The target was MKQQFNPKDIANITGVSTRTLHYYHEIGLLIPNQVYEQGYRSYNMENLIKLQHILFLRALELTLEEIKQYFESTINEKIKYSVHVMKLF

This protein is a transcriptional regulator of the MerR family from Staphylococcus, a family whose members bind DNA, and the sequence may represent a single domain of it. All structures and outcomes below were computed, not measured, so experiments could give different answers.

The site considered here is mostly helical. Nonpolar target residues such as I13, L48, I49, L55 and F56 lie among polar or charged ones, including N12, E46, Q52 and Y70, so a binder needs both greasy surface and a few well-placed polar groups.

The starting binder was an 89-residue minibinder: SDAGLSPKQKKAKRFRQGKRVEKLTKGFEQEFKKGVNAADAKAQRKIDKLDPGDTEGIDAALAEMVEDVAALFTDLNDKVMATVAEVKQ

Computed backbone of the complex, before any changes:
Amino acid sequence: MKQQFNPKDIANITGVSTRTLHYYHEIGLLIPNQVYEQGYRSYNMENLIKLQHILFLRALELTLEEIKQYFESTINEKIKYSVHVMKLF
Amino acid sequence: SDAGLSPKQKKAKRFRQGKRVEKLTKGFEQEFKKGVNAADAKAQRKIDKLDPGDTEGIDAALAEMVEDVAALFTDLNDKVMATVAEVKQ
């Protein structure tokens, strides 16, 4: 069975509200694996992994814009950015 | 600690720390993927035993899979957060 989760499932799994998931989609931060007719969204395992990363960066007090820039960065830039976000060191 | 480090040395240290975090978290992500695949396979086996019209049974199997994935997601999140503390050693 393909691992596909609707927004309600994702909210149950992660604690992130469906409203927040829609917003992350609107701003291009987390794009669902598939969007069906009439706008129903389906998320997969790779979406869950990215969402965990987003939650981690949010817990370290990054803004959504900073997080978006992080994901658009090269691997070397991401490594530098990860060090910067380890403010708890 | 950063004690006695030049700005250039601090940058290099932060780069190495960031690289280590990325390496460790990749392993935790692979464990998560394996766990989700196992939860999916378990749910599929339960559904395969049900009459096709047993929508309540199907819904229950899928709800159990979502709960299994929620536990795996919590474990992934906890391990990633702990990695930050480990890298500070």

Two of its helices met the target. In helix 1, F32 packed against target L48 and I49, while K33 formed a salt bridge with target E46. In helix 2, F73 lay against target I13, T14, L48, Q52 and L55, and N77 hydrogen-bonded to target Q52. Further along, binder residues F15, K19 and V21 leaned on target I79 and M86. Each trial below tested one mutation against the parent sequence, meaning the best design up to that point.

The first trial was K34A, in helix 1. K34 had no lasting contact with the target. The K34A variant looked like neither a better nor a worse binder than the parent sequence in the predictions, and the parent was kept. A34 made no steady contact either. Removing a charged side chain that touched nothing probably cost little for that reason.

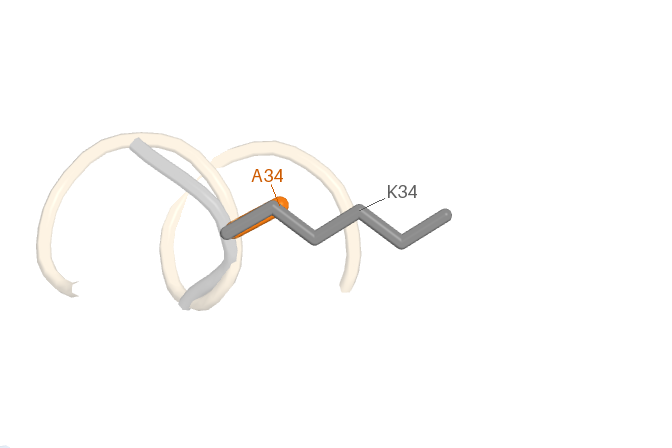
Close-up of K34A, with the old side chain in gray and the new one in orange; no target residue is close enough to be drawn. Only one of the repeated predictions is pictured each time, with dashes for its possible hydrogen bonds; only those that persist from model to model count as bonds in the text.

The next trial was K33R, one position earlier in helix 1. K33 packed on target M45 and I49 and paired with the acidic E46. Predicted affinity improved over the parent sequence, and R33 was carried forward. Arginine kept all three contacts and the positive charge, so charge alone does not account for the gain. Binder T25 newly touched target H53 and F56, and F28 reached Q52, which may have contributed, although a few contacts around V66 and F73 were lost.

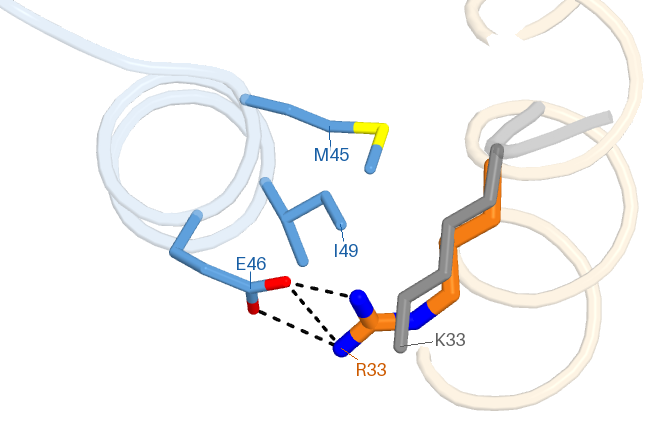
Close-up of K33R with target residues M45, E46 and I49.

Trial 3 was F73M, in the middle of helix 2. In the parent sequence F73 packed on target I13, T14 and Q52. The interface with the target after F73M was predicted to be far less stable, and F73 was retained. M73 still reached the same three residues, so its own contacts do not explain the size of the drop. Elsewhere, F28 lost Q52 and F32 lost M45, while M65 gained F5.

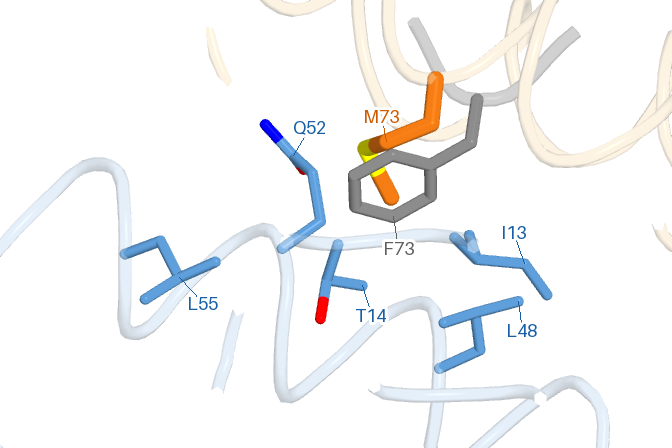
Close-up of F73M with target residues I13, T14, L48, Q52 and L55.

Trial 4 was V87W, near the end of helix 2, where V87 packed on target L60 and M86. The variant was modelled as neither a better nor a worse binder than the parent sequence, which stayed in place. W87 kept both contacts and added F56. The larger aromatic surface was probably offset by losses nearby, since M81 and T25 both gave up their packing on F56.

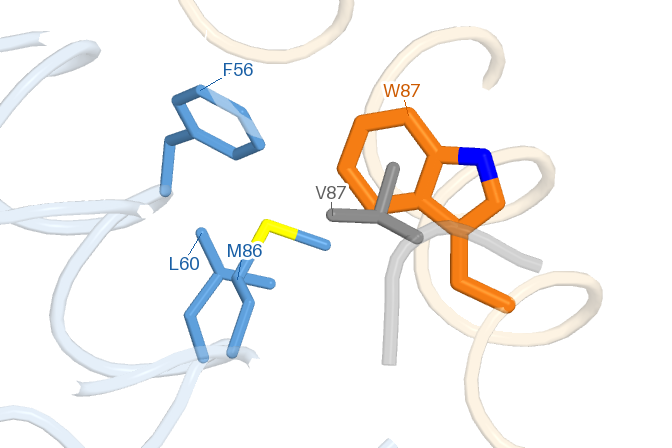
Close-up of V87W with target residues F56, L60 and M86.

Trial 5 was E86K, the neighboring position in helix 2. E86 had no steady contact with the target. Computed affinity improved over the parent sequence, and K86 was carried forward alongside R33. K86 touched nothing steadily either, but the binder settled into a shifted pose. K11 now hydrogen-bonded to target Q69, and R14 packed on E61 and L62, while V21 lost M86 and T25 lost H53 and F56. Replacing a negative charge with a positive one may have favored the new placement at longer range, but the contacts do not prove it.

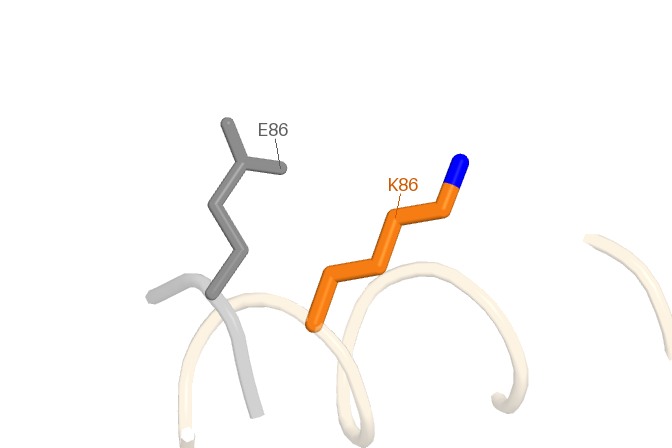
Close-up of E86K; no target residue is close enough to be drawn.

Trial 6 was R33K, which returned position 33 to lysine in the shifted pose. R33 packed on target M45 and I49 and held a salt bridge with E46. The interface after R33K was expected to be about as stable as before, and R33 remained. K33 made the same contacts, salt bridge included. Both side chains are long and positively charged, which probably explains why they were interchangeable here. The earlier advantage of arginine was therefore not confirmed in this pose.

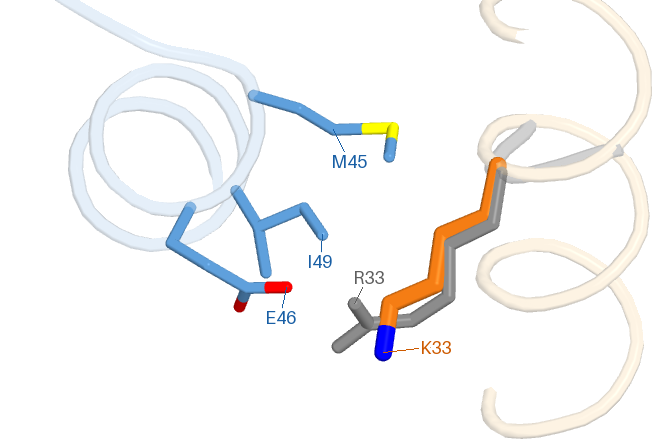
Close-up of R33K with target residues M45, E46 and I49.

Trial 7 was F73E, placing an acid where F73 packed on target I13, T14, L48, Q52 and L55. The F73E variant looked like neither a better nor a worse binder than the parent sequence in the predictions, and F73 was kept. E73 held on to I13 and T14 only. Losing an aromatic ring from a largely nonpolar patch would normally be expected to hurt, and the contacts do not show why it did not. The new hydrogen bond from E29 to target H53 may have compensated in part.

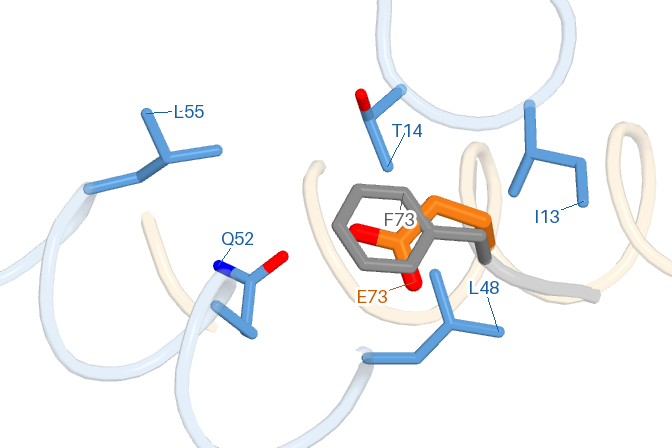
Close-up of F73E with target residues I13, T14, L48, Q52 and L55.

Trial 8 was D40E, toward the end of helix 1, where D40 packed on target Q3. Predicted affinity was greatly diminished versus the parent sequence, and D40 was retained. E40 still packed on Q3 and even gained a hydrogen bond to its backbone, so the local contacts do not explain the loss. Glutamate has the same charge but is longer, and the extra length may have fitted poorly. At the other end of the helix, K11 lost its hydrogen bond to Q69, and R14 and F15 lost L62.

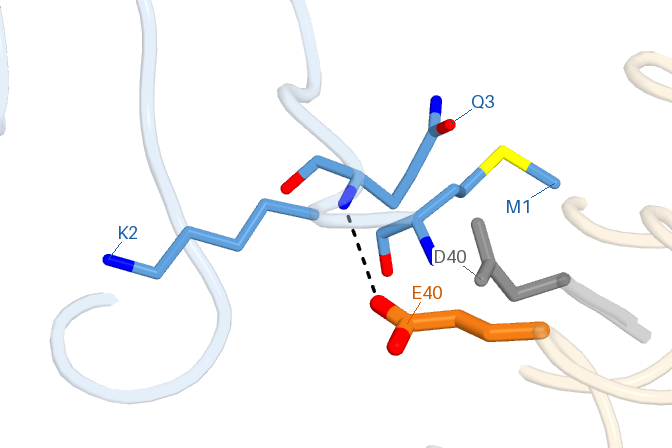
Close-up of D40E with target residues M1, K2 and Q3.

Trial 9 was V36L, also in helix 1, where V36 packed on target Q3 and M45. The interface after V36L was predicted to be less stable, and V36 stayed. L36 kept M45 and gained I49 but gave up Q3, and the pose shifted. K11 lost Q69 and R14 lost E61 and L62, while F15 moved onto I79. The bulkier leucine probably pushed the helix out of its preferred placement.

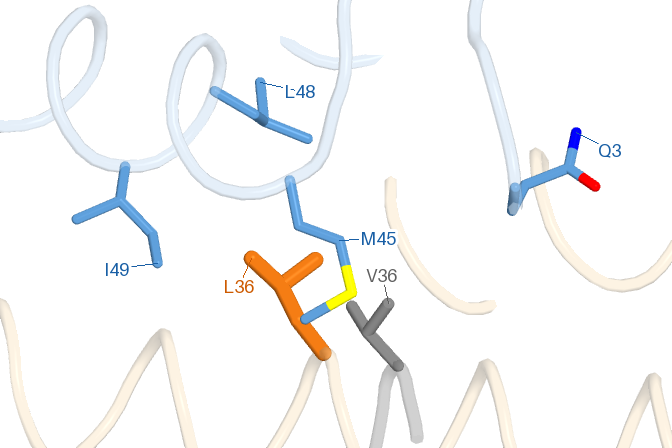
Close-up of V36L with target residues Q3, M45, L48 and I49.

Trial 10 was V21A, in the first half of helix 1, where V21 packed on target F56. The variant was modelled as neither a better nor a worse binder than the parent sequence, which was kept. A21 made only slight contact with F56, as expected of a smaller side chain. E22 moved onto F56, and new hydrogen bonds joined E29 to H53 and D40 to Q3, which may have made up the difference.

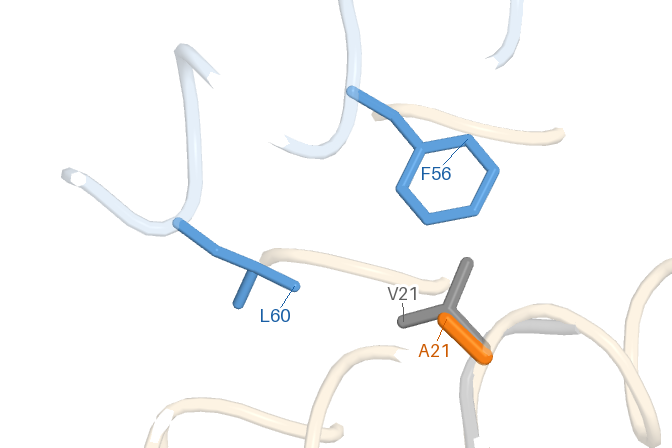
Close-up of V21A with target residues F56 and L60.

Trial 11 was A12V, near the start of helix 1, where A12 had no steady contact with the target. Computed affinity was retained from the parent sequence, and A12 remained. V12 found no steady contact either, so its added nonpolar bulk probably had nothing to grip. The only other recorded change was Q44 touching target M1.

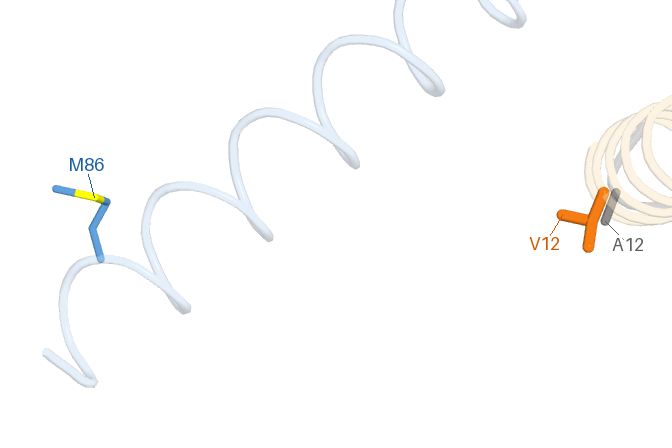
Close-up of A12V with target residue M86.

Trial 12 was F32L, in helix 1, where F32 packed on target L48 and I49. The interface after F32L was expected to be less stable, and F32 was retained. L32 kept both contacts and added Q52, so the count of neighbors was not the problem. Leucine is nonpolar too but lacks the flat aromatic ring, and that lost surface is a likely reason. V69 also lost F5, and L76 lost Q52.

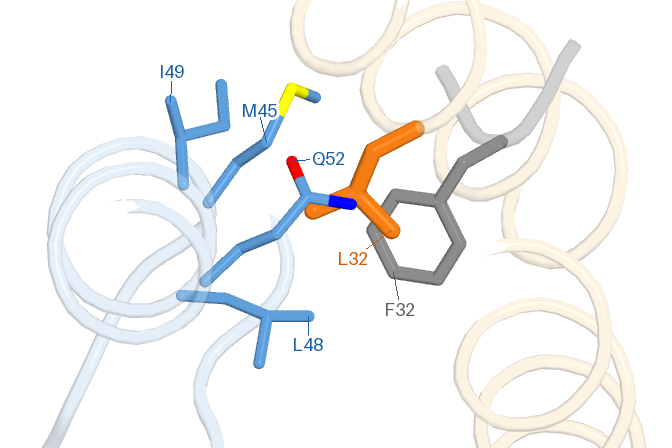
Close-up of F32L with target residues M45, L48, I49 and Q52.

Trial 13 was R33P, where R33 packed on target M45 and I49 and paired with E46. The R33P variant looked like a worse binder than the parent sequence in the predictions, and R33 was kept. P33 still touched M45 and I49 but could not form the salt bridge, having no charge. That loss is a plausible cause, though proline also tends to disrupt helices, and this trial cannot separate the two effects.

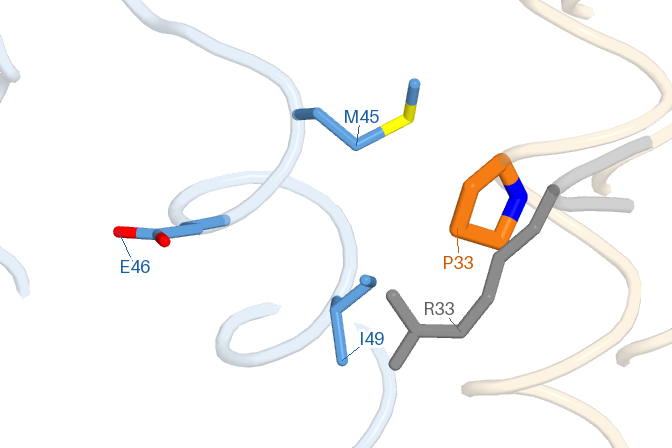
Close-up of R33P with target residues M45, E46 and I49.

Trial 14 was R14I, near the start of helix 1, where R14 packed on target E61 and L62. Predicted affinity was retained from the parent sequence, and R14 stayed. I14 packed on L60 and L62 instead. Nonpolar contact probably replaced what was lost beside the acidic E61.

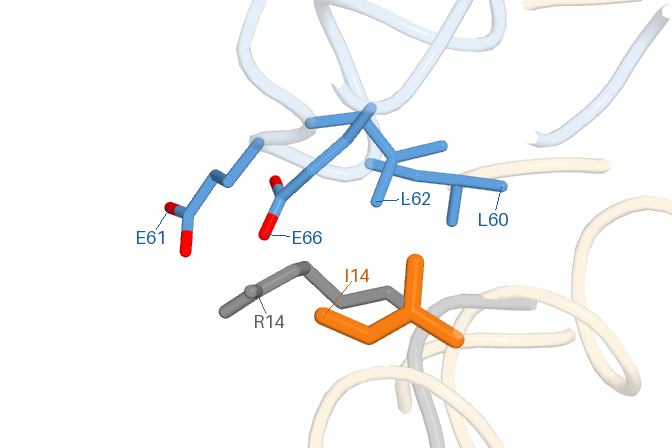
Close-up of R14I with target residues L60, E61, L62 and E66.

Trial 15 was F15M, the next residue along, where F15 packed on target L62, E66 and Y70. The interface after F15M was predicted to be less stable, and F15 was retained. M15 touched only Y70, and the backbone of K19 lost its hydrogen bond to the same tyrosine. The thinner, non-aromatic side chain probably covered this patch less well.

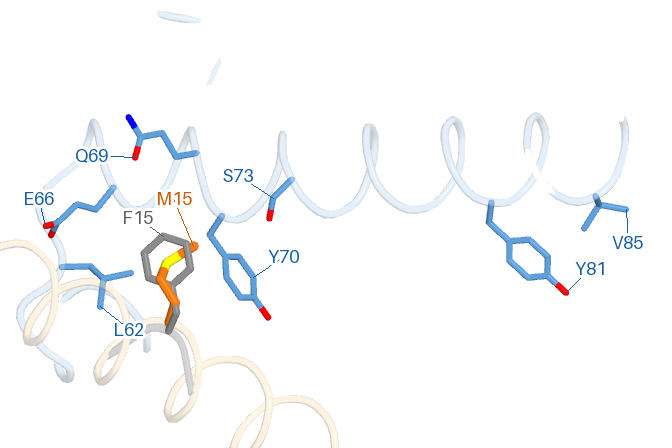
Close-up of F15M with target residues L62, E66, Q69, Y70, S73, Y81 and V85.

Trial 16 was M81F, in helix 2, where M81 packed on target L55, F56 and A59. The variant was modelled as neither a better nor a worse binder than the parent sequence, which was kept. F81 packed on the same three residues. Both side chains are large and nonpolar, which probably made them equivalent here.

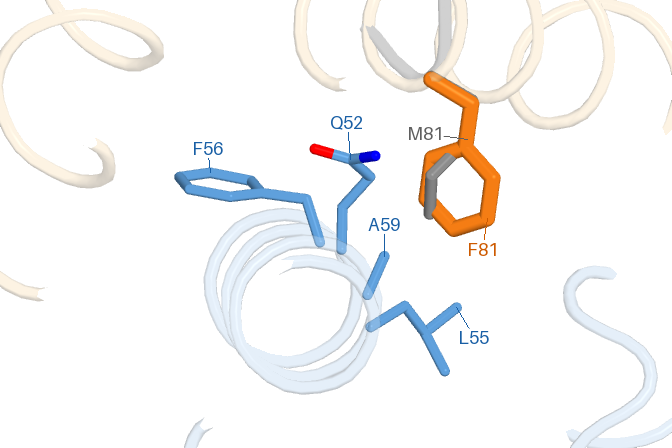
Close-up of M81F with target residues Q52, L55, F56 and A59.

Trial 17 was R14Q, again at the position that packed on target E61 and L62. Computed affinity was retained from the parent sequence, and R14 remained. The Q14 side chain hydrogen-bonded to the backbone of L60 and E61 and still packed on L62. Those polar contacts probably stood in for the arginine.

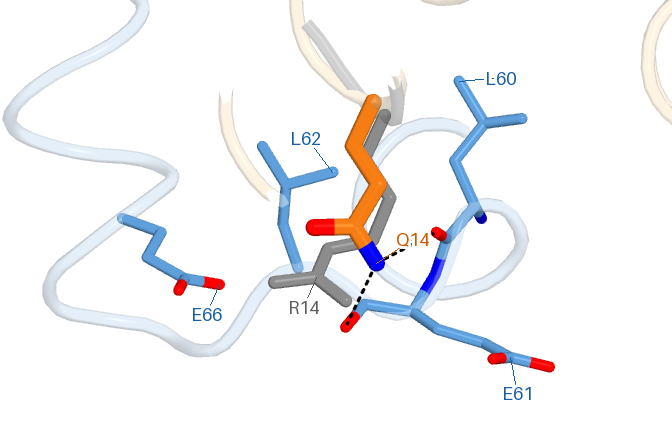
Close-up of R14Q with target residues L60, E61, L62 and E66.

The best design overall was the parent sequence set at trial 5, carrying K33R and E86K, and it was predicted to bind far better than the starting binder: SDAGLSPKQKKAKRFRQGKRVEKLTKGFEQEFRKGVNAADAKAQRKIDKLDPGDTEGIDAALAEMVEDVAALFTDLNDKVMATVAKVKQ

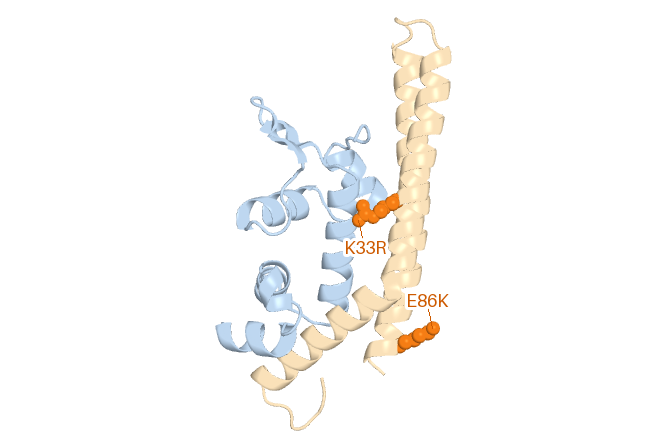
The whole final complex, with the target in pale blue, the binder in pale orange and the side chains that differ from the start shown as orange spheres.

Taken together, the predictions favor a binder that lays two helices across this site. In helix 1, aromatic residues suited positions 15 and 32: F15 covers target L62, E66 and Y70, F32 covers L48 and I49, and neither methionine at 15 nor leucine at 32 was an adequate substitute. Position 33 calls for a long, positively charged side chain facing E46. Arginine and lysine both serve, with arginine ahead in only one of two comparisons, and proline is best avoided. Near target Q3 and M45, the compact V36 and the short acid D40 were preferred over leucine and glutamate.

In helix 2, V66, V69 and A70 offer small nonpolar surface to target F5 and I13, N77 hydrogen-bonds to Q52, and K88 pairs with E61, though none of these was varied. Position 81 accepts a large nonpolar residue, either methionine or phenylalanine. F73 is the sensible default at its position, but the evidence is mixed: methionine was far worse in the earlier pose, and glutamate was neutral in the later one. Positions 12, 14, 21 and 34 tolerated the changes tried and appear to offer freedom for other design needs. Lysine at 86 was favored over glutamate without touching the target, so charge beyond the direct contacts may also deserve attention.